# An Antibody Fv on the Helices of FliT

An exposed aspartate, next to a leucine on a helix of the Methylobacter flagellar protein FliT, gave this site its character: charge and nonpolar surface side by side. The structures and binding outcomes described here all came from computation, not from measurement.

Target sequence: MSAIAELLQQLDNFADLIGVAIESGDWDGLNDLLVNRQEVLLTLSTLALSDQERELAVRTMASIQSTDRQFLVIVQSQKETLQKQVASLAHDRKAVQAYQSE

Starting Fv: VH: EVKLLESGGGLVKPGGSLKLSCTASGIILKFYRMSWVRQIPEKRLEWVASILTSGLTSYPDSVAGRFTISRDNVRNILYLQMSSLRSEDTALYYCARLKFLSYWGQGTLVTVSS VL: DIVMTQAAFSNPVTLGTSASISCRSTKSLVDSFGNILLYWYLQKPGQSPQLLIYQLSNRASGVPNRFSSSGSGTDFTLRISRVEAEDVGVYYCAQDLLFTITFGGGTKLEIK

Modelled complex:
């Protein structure tokens, strides 16, 4: 098994683990995964790749970009939910304040 | 909800060929490593093929050269092309995402018999 | 090739007691990051397998904390505290170190 095959498998594993961390709200774990993924990407960038191996790496990079875009959509949706919850609390405080001044 | 549904199993003679399909909903197959795993009833699990997001494939020696995993990213279907089938290939074949967020189909039965 | 070895049966257990299932590999499952690429699956009667544990000790989503797993690079143990009736089935260890996947033979857990 070639060195690139091991790195590509590791990158596939990071995509799965990052998705789990986002779903569970494990932001510290997510940060660690992104750091480790960057280390693998750096290692990949230092390899002398054949044309065939470069093509495999390019397809993997495209997959990472696509899944990262999907992850950003999920994170933005979670942020919007929290913003609505905070706005609801602010509305409730304003209603209580109006009631108390009467 | 993720659903994986295998089809294409059946009875085939030794030396024959068969193509299994796995249709998927709730998951976009091209973003994940996908695998085929087989099981002889009441016996152990045996991995038979994987395809990475890169398109790189792997197989155990028991099926190398006879089985080919592939993926149609437009139709979101995973395939297993089996050729030169032997009696020991008789098993229930699962389509699966094996690790982390794991999903398995119900399996499709392949019987290789004279 | 890496061989994963399990005993075919555990002793039947009483509900509420602990069970342990052993697994051994012929080669260290430690990867270049120090992760141990050992996985546990459960197949309940009449069902497809399901993931319990990934990378030695991490519980999959929805798996109760009474399941835990530990081990070295070649010797591994799945522990089930407070066994429940729903835990009946066959437990498989698996490895994914060298771009191949190998399952153990499975260990059947039975309730007294």
């Amino acid at each position: 098994m070639s060195a690139i095959a091991e790195l590509l498998q590791q990158l596939d594993n990071f995509a799965d683990l990052i998705g789990v961390a986002i779903e569970s709200g494990d932001w510290d774990g997510l940060n660690d995964l992104l750091v480790n993924r960057q280390e693998v990407l750096l290692t990949l960038s230092t390899l002398a790749l054949s044309d065939q191996e470069r093509e495999l790496a390019v397809r993997t990079m495209a997959s990472i970009q696509s899944t990262d875009r999907q992850f950003l959509v999920i994170v933005q949706s979670q942020k919007e939910t929290l913003q609505k919850q905070v706005a609801s609390l602010a509305h409730d405080r304003k209603a209580v304040q109006a009631y108390q001044s009467e | 909800e993720v659903k994986l549904l295998e089809s294409g199993g059946g009875l085939v003679k030794p030396g024959g060929s068969l193509k299994l399909s796995c249709t998927a909903s709730g998951i976009i197959l091209k973003f994940y490593r996908m695998s085929w795993v087989r099981q002889i009833p009441e016996k152990r699990l045996e991995w038979v093929a994987s395809i990475l997001t890169s398109g790189l494939t792997s197989y155990p020696d028991s099926v190398a050269g006879r089985f080919t995993i592939s993926r149609d990213n437009v139709r979101n279907i995973l395939y297993l092309q089996m050729s030169s089938l032997r009696s020991e290939d008789t098993a229930l074949y699962y389509c699966a995402r094996l690790k982390f967020l794991s999903y398995w189909g119900q399996g499709t039965l392949v019987t290789v018999s004279s | 090739d890496i061989v994963m070895t399990q005993a075919a049966f555990s002793n039947p257990v009483t509900l509420g007691t602990s069970a342990s299932i052993s697994c051994r590999s012929t080669k260290s499952l430690v990867d270049s990051f120090g992760n141990i690429l050992l996985y546990w699956y459960l197949q309940k009667p009449g069902q497809s397998p399901q993931l319990l544990i990934y990378q030695l000790s991490n519980r999959a989503s929805g798996v109760p904390n009474r399941f835990s797993s530990s081990g070295s690079g070649t010797d591994f143990t799945l522990r089930i505290s407070r066994v429940e009736a729903e835990d009946v089935g066959v437990y498989y260890c698996a490895q994914d170190l060298l771009f191949t996947i190998t399952f153990g033979g499975g260990t059947k857990l039975e309730i007294k």

Antibody residues carry the prefix H: (heavy) or L: (light) and are numbered sequentially along each chain; target residues have no prefix. The aspartate, D16, initially formed a salt bridge with H:R97 and lay against H:F100. Each round altered the best design so far, called the parent.

## The helix carrying Q9, D12 and D16

Round 1 combined H:L52E, H:L56A, H:R97E and L:L98R. In the parent, H:L52 rested on L8 and D12, H:L56 on A5 and L:L98 on M1, while H:R97 paired with D16. The result was a large predicted loss. The variant could not be placed reliably on the target. Glutamates introduced near two aspartates may have been repelled, but no single change could be blamed.

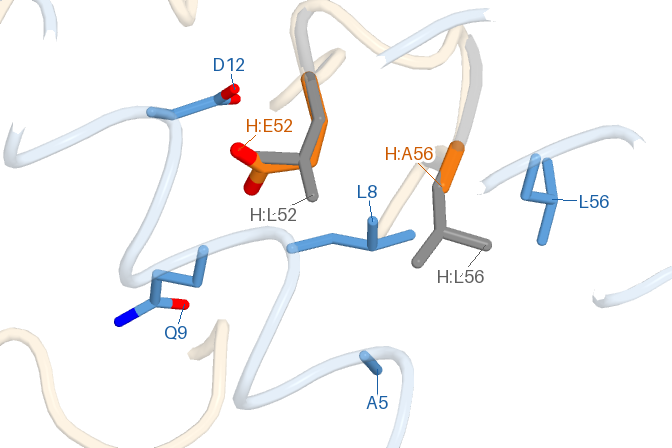
H:L52E and H:L56A, overlaid on the parent's pose near A5, L8, Q9, D12 and L56, with old side chains gray, new ones orange and target residues blue. Dashes in these pictures mark polar contacts in a single prediction; the text goes by what most predictions agree on, which may be fewer bonds.

Round 2 made the single change H:F100L, replacing a ring that lay across N13, D16 and L17. Predicted affinity was far lower. No dependable pose emerged to show why. The branched leucine may have fitted this spot poorly, despite being nonpolar like the residue it replaced.

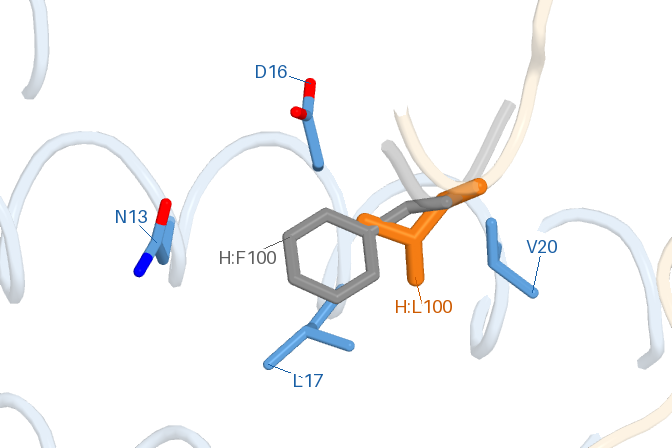
H:F100L beside N13, D16, L17 and V20.

In round 3, L:L98Q replaced the leucine that touched M1. A large predicted gain made this variant the parent. The glutamine only grazed Q9, and H:L52 gained contact with Q9 while several contacts elsewhere disappeared. These shifts explained little, though an amide may have suited the polar surroundings better than leucine.

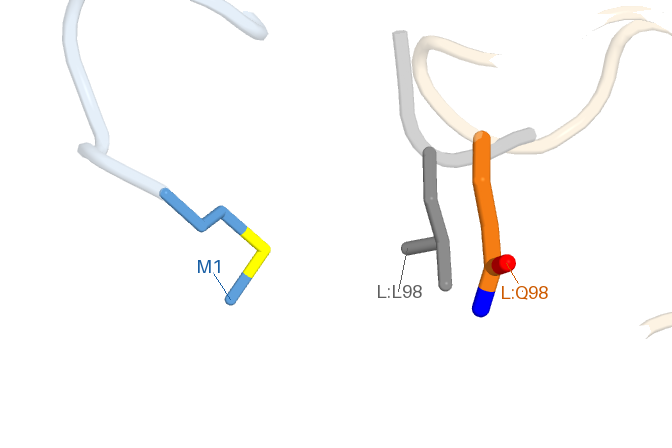
L:L98Q with the target's M1.

## The stretch from L56 to Q70

Round 4 introduced H:G55R at a glycine that brushed the target's L56. It brought a large predicted loss. The arginine made only marginal contact with R59. Like charges may have repelled, or the loop may have needed the backbone freedom of glycine.

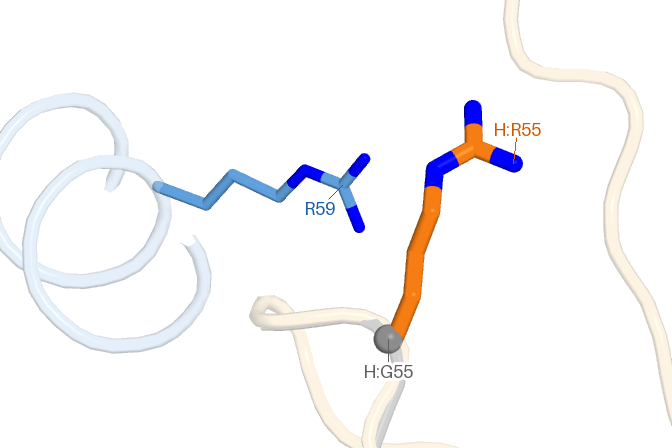
H:G55R near R59.

Round 5 tested H:F31D, where the phenylalanine leaned on S66 and T67. Predicted affinity was higher, and the change was carried forward. The aspartate kept contact with T67 and hydrogen-bonded to S63, S66 and Q70. Nearby, new hydrogen bonds joined the H:K30 backbone to S63 and H:T53 to T60. This patch of hydroxyl and amide groups probably favored a carboxylate, which could accept hydrogen bonds where the ring offered mainly bulk.

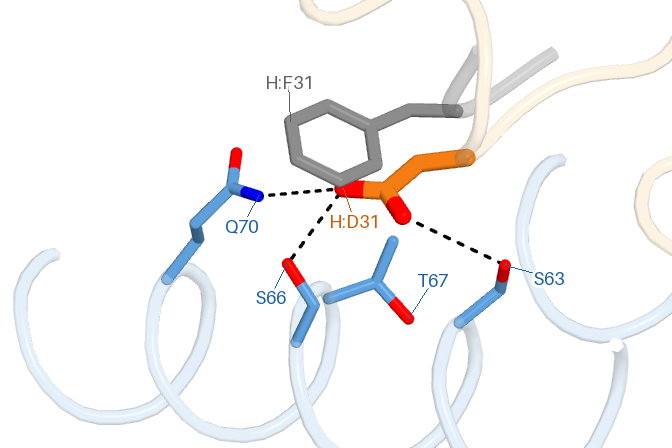
H:F31D among S63, S66, T67 and Q70.

## The F14 patch and the wider rim

Round 6 made the change L:F33R, at a ring that contacted F14, N36 and V40. Predicted affinity was essentially unchanged, and the parent stayed. The arginine lay along Q10 and V40 and formed a salt bridge with E39, perhaps compensating for the lost aromatic packing.

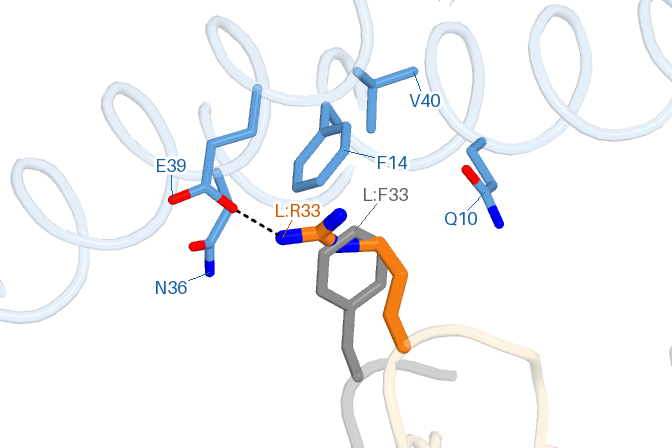
L:F33R with Q10, F14, N36, E39 and V40.

Round 7 combined H:S54P, H:L101K, L:F33A and L:F99I. H:S54 had touched L56 and made backbone hydrogen bonds with R59 and T60. H:L101 had met V20, L:F33 the F14 patch, and L:F99 both M1 and Q9. The predicted loss was large. Although the lysine paired with E23 and the isoleucine contacted A5 and Q9, the proline lost the T60 bond and the alanine scarcely reached the target. H:D31 also lost its hold on S66 and T67. The new salt bridge apparently could not offset these scattered losses.

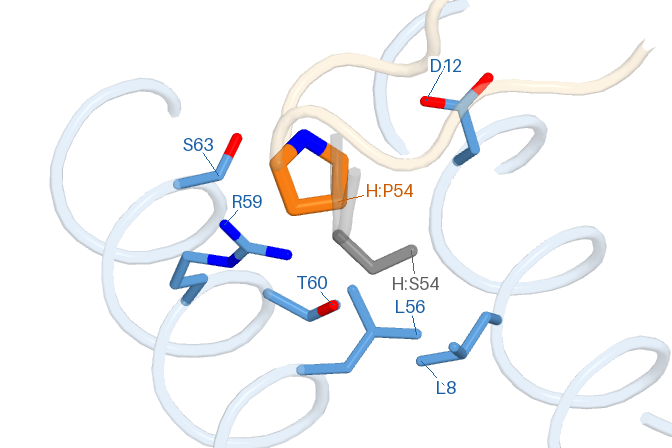
H:S54P with L8, D12, L56, R59, T60 and S63.

## Around the two aspartates

In round 8, H:R97N replaced the salt-bridge partner of D16. Predicted affinity held about level, and the change was not kept. The asparagine hardly reached D16 and H:L101 left V20, while H:L56 met the target's L56 and L:D96 regained a backbone bond to Q9. The salt bridge may have been worth little overall, since pairing charges also costs them some hydration.

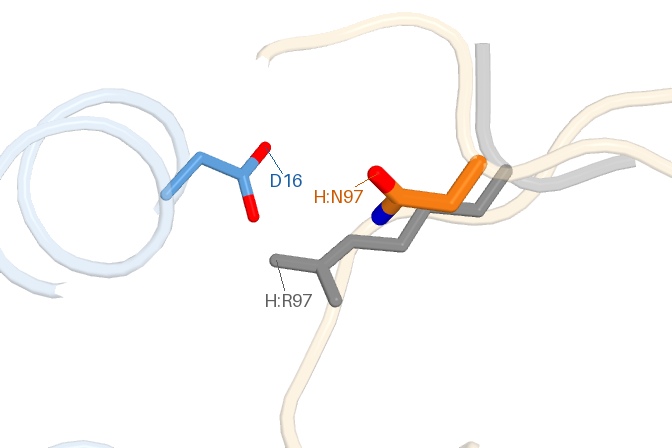
H:R97N opposite D16.

Round 9 brought together H:I28L, H:L52M, H:L56D and L:Y54L. Beforehand, H:I28 grazed Q70, H:L52 covered L8, Q9 and D12, H:L56 touched A5, and L:Y54 lay on L17 and V20. Predicted affinity was lower. Neither H:L28 nor H:M52 held a steady contact, H:D56 only skimmed L56, and L:L54 met D16 and V20. H:R33 gained a salt bridge to D12, but H:T53 lost both its hydrogen bonds to that residue, a plausible part of the cost.

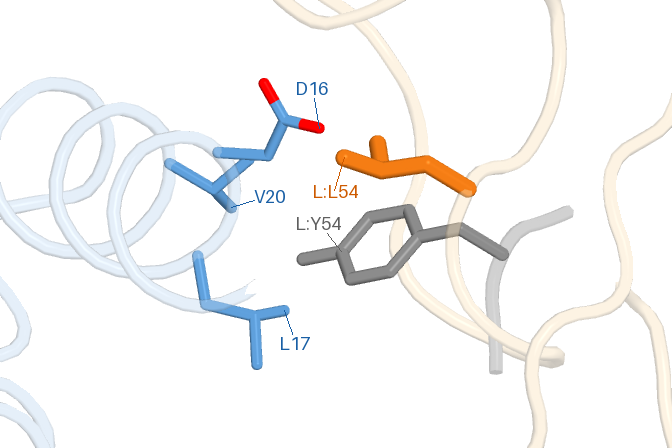
L:Y54L beside D16, L17 and V20.

Round 10 combined H:R33K, H:L52Q, H:S58Y and H:F100A. H:R33 had brushed Q9 and D12, H:L52 had covered both along with L8, H:S58 had lacked a steady partner, and H:F100 had spanned N13, D16 and L17. The set gave a predicted gain, and all four changes entered the parent. H:Q52 hydrogen-bonded to Q9, while the lysine and tyrosine made only glancing contacts. The backbones of H:A100 and H:L101 both bonded to D16, and H:L101 reached G19. Alanine may have let the loop approach in a way that leucine in round 2 did not, although its contribution was not isolated.

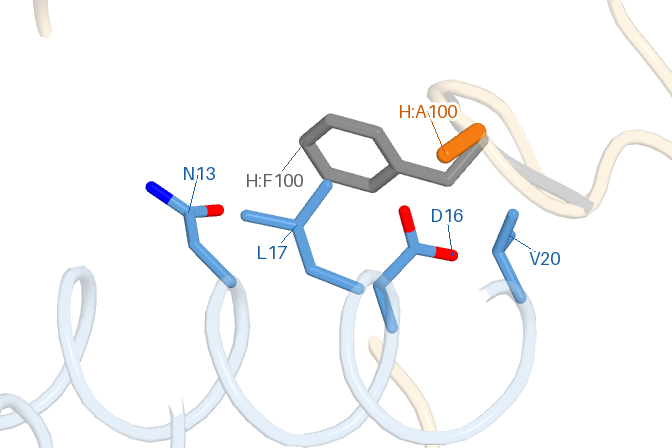
H:F100A with N13, D16, L17 and V20.

Round 11 tried H:T53A, H:R97K, H:A100T and L:F33L. H:T53 had hydrogen-bonded to D12 and T60 and touched S63, H:R97 and H:A100 had engaged D16, and L:F33 had contacted Q10, F14 and N36. A large predicted loss followed. H:A53 retained only its backbone bond to D12, the lysine preserved the salt bridge, and L:L33 lost N36. H:T100 bonded to the D16 backbone and touched L17, but H:L101 lost its bond to D16. Weakened hydrogen bonding at both aspartates was a likely cause.

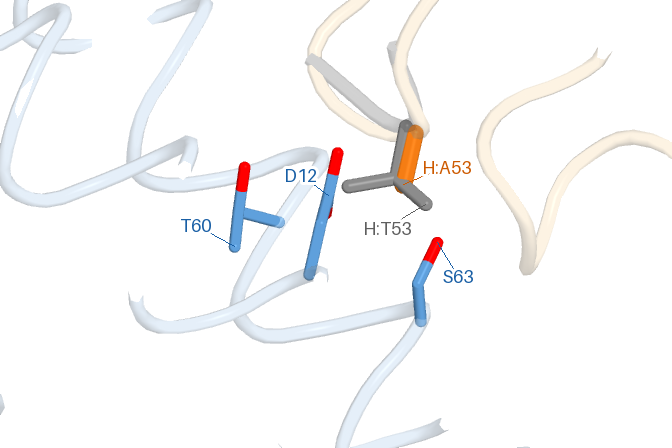
H:T53A near D12, T60 and S63.

## The first heavy-chain loop and the surroundings of Q9

Round 12 made the change H:K30S, at a lysine whose backbone bonded to S63. There was no appreciable predicted gain or loss, so the parent was retained. Serine made the same bond, suggesting that the side chain mattered little.

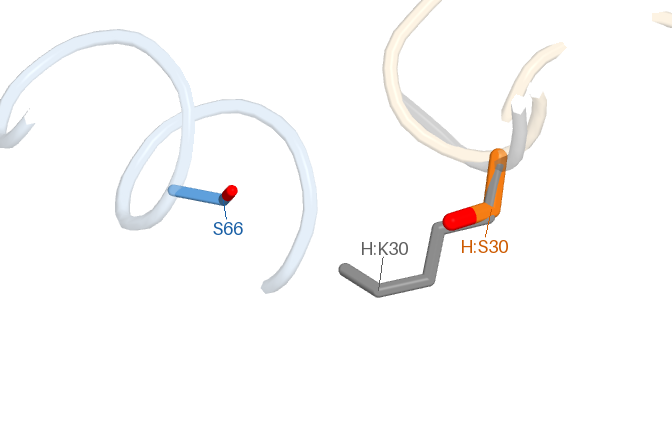
H:K30S with the target's S66.

In round 13, L:D96G replaced an aspartate that had no steady target contact in the parent. Predicted affinity fell sharply. The glycine made a backbone bond to Q9, yet H:T53 and H:S54 both lost their bonds to T60. Local contacts did not explain the result; the aspartate may have supported the loop's shape or its fit against the heavy chain.

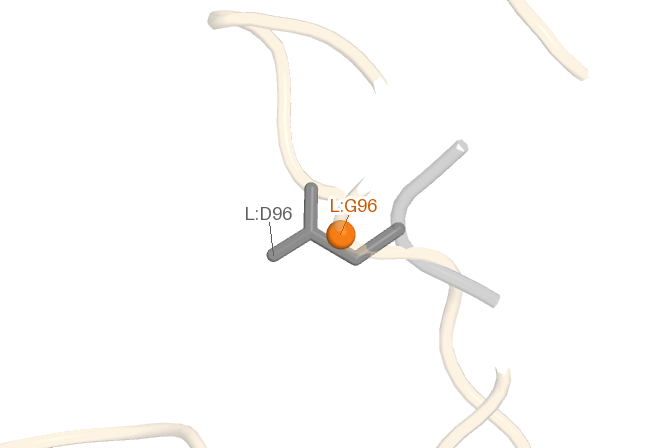
L:D96G, with no target residue near enough to be drawn.

Round 14 combined H:Y32K, H:Q52Y, L:F33G and L:Y54H. H:Y32 had rested on T67, H:Q52 had bonded to Q9, L:F33 had covered the F14 patch, and L:Y54 had met L17 and V20. The outcome was a predicted loss. H:Y52 kept the Q9 bond and added contact with D12, but the lysine barely reached T67 and both light-chain positions lost steady contact. Removing three aromatic surfaces probably outweighed adding one.

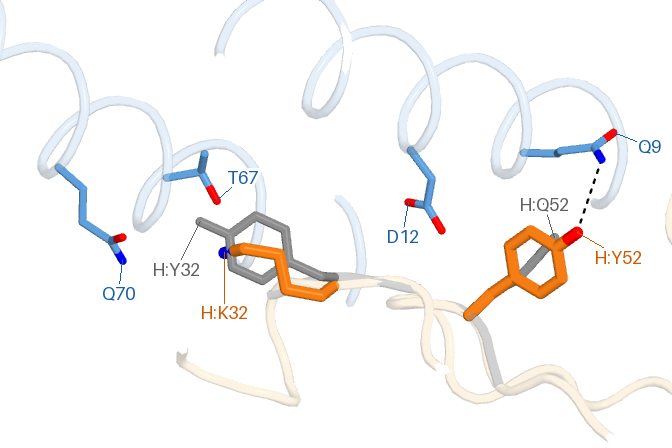
H:Q52Y and H:Y32K with Q9, D12, T67 and Q70.

## The edges at E23 and R59

Round 15 tested L:S61T, at a serine in faint contact with E23. Predicted affinity stayed about the same, and the parent was kept. The threonine lay against E23 and hydrogen-bonded to it, but such a peripheral bond may simply have replaced one with water.

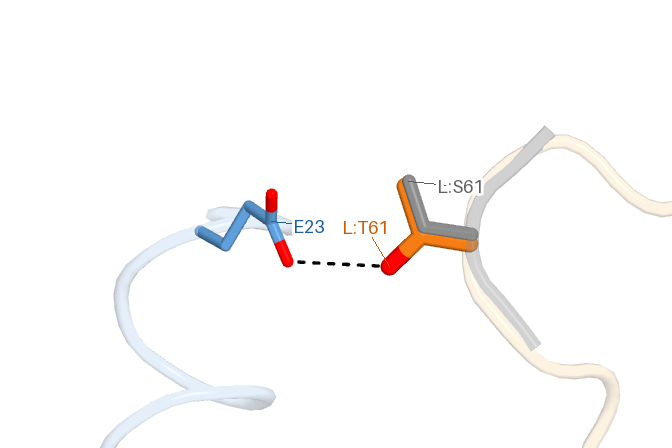
L:S61T beside E23.

Round 16 joined H:S54G, H:R97K, H:L101P and L:Y54R. H:S54 had engaged L56, R59 and T60, and H:R97 had paired with D16. H:L101 had bonded to D16 and touched G19 and V20, while L:Y54 had covered L17 and V20. Predicted affinity was lower. The arginine kept V20 and paired with E23, but the glycine retained only the R59 bond, and neither lysine nor proline held a steady contact. Proline has no backbone NH to offer D16, which may have contributed.

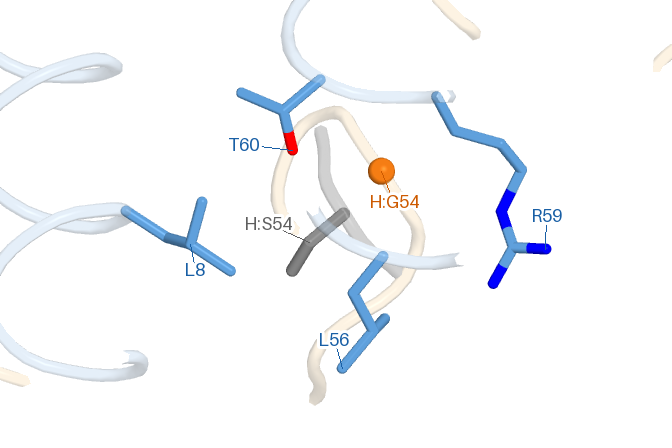
H:S54G with L8, L56, R59 and T60.

## The interface as a whole

The best design was the product of round 10, with far higher predicted affinity than the start. It carried L:L98Q, H:F31D, H:R33K, H:L52Q, H:S58Y and H:F100A, and its interface was modelled with confidence.

Final Fv: VH: EVKLLESGGGLVKPGGSLKLSCTASGIILKDYKMSWVRQIPEKRLEWVASIQTSGLTYYPDSVAGRFTISRDNVRNILYLQMSSLRSEDTALYYCARLKALSYWGQGTLVTVSS VL: DIVMTQAAFSNPVTLGTSASISCRSTKSLVDSFGNILLYWYLQKPGQSPQLLIYQLSNRASGVPNRFSSSGSGTDFTLRISRVEAEDVGVYYCAQDLQFTITFGGGTKLEIK

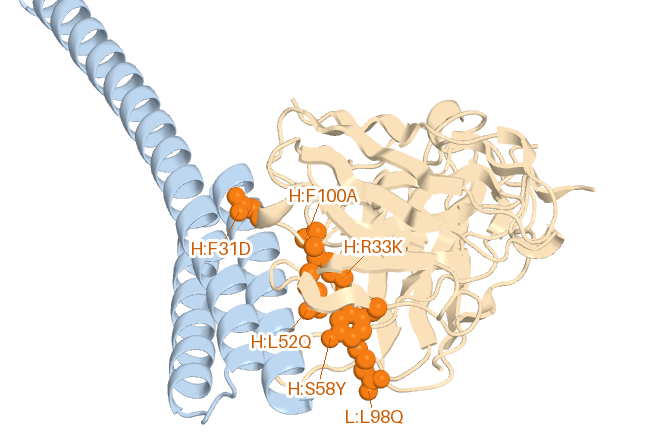
The final complex, with the target pale blue, the binder pale orange and side chains that differ from the start as orange spheres.

The predictions favored polar partners for the polar parts of FliT. The clearest evidence came from single changes: aspartate at H:31, facing S63, S66 and Q70, and glutamine at L:98, near Q9. With support only from grouped changes, they also favored glutamine at H:52 for Q9, threonine at H:53 for D12 and T60, and serine at H:54 beside R59 and T60. The same caution applied to a small residue at H:100 and leucine at H:101, whose backbones together engaged D16.

Substantial side chains at L:33 and L:54 covered the nonpolar patches around F14, L17 and V20, with arginine serving about as well as phenylalanine at L:33. Neither the H:R97 salt bridge nor an added bond to E23 seemed to contribute much predicted affinity. The predictions disfavored leucine at H:100, arginine at H:55 and glycine at L:96, along with combinations that put glutamates beside D12 and D16, stripped L:33 of its bulk, or placed proline where the backbone bonded to the target.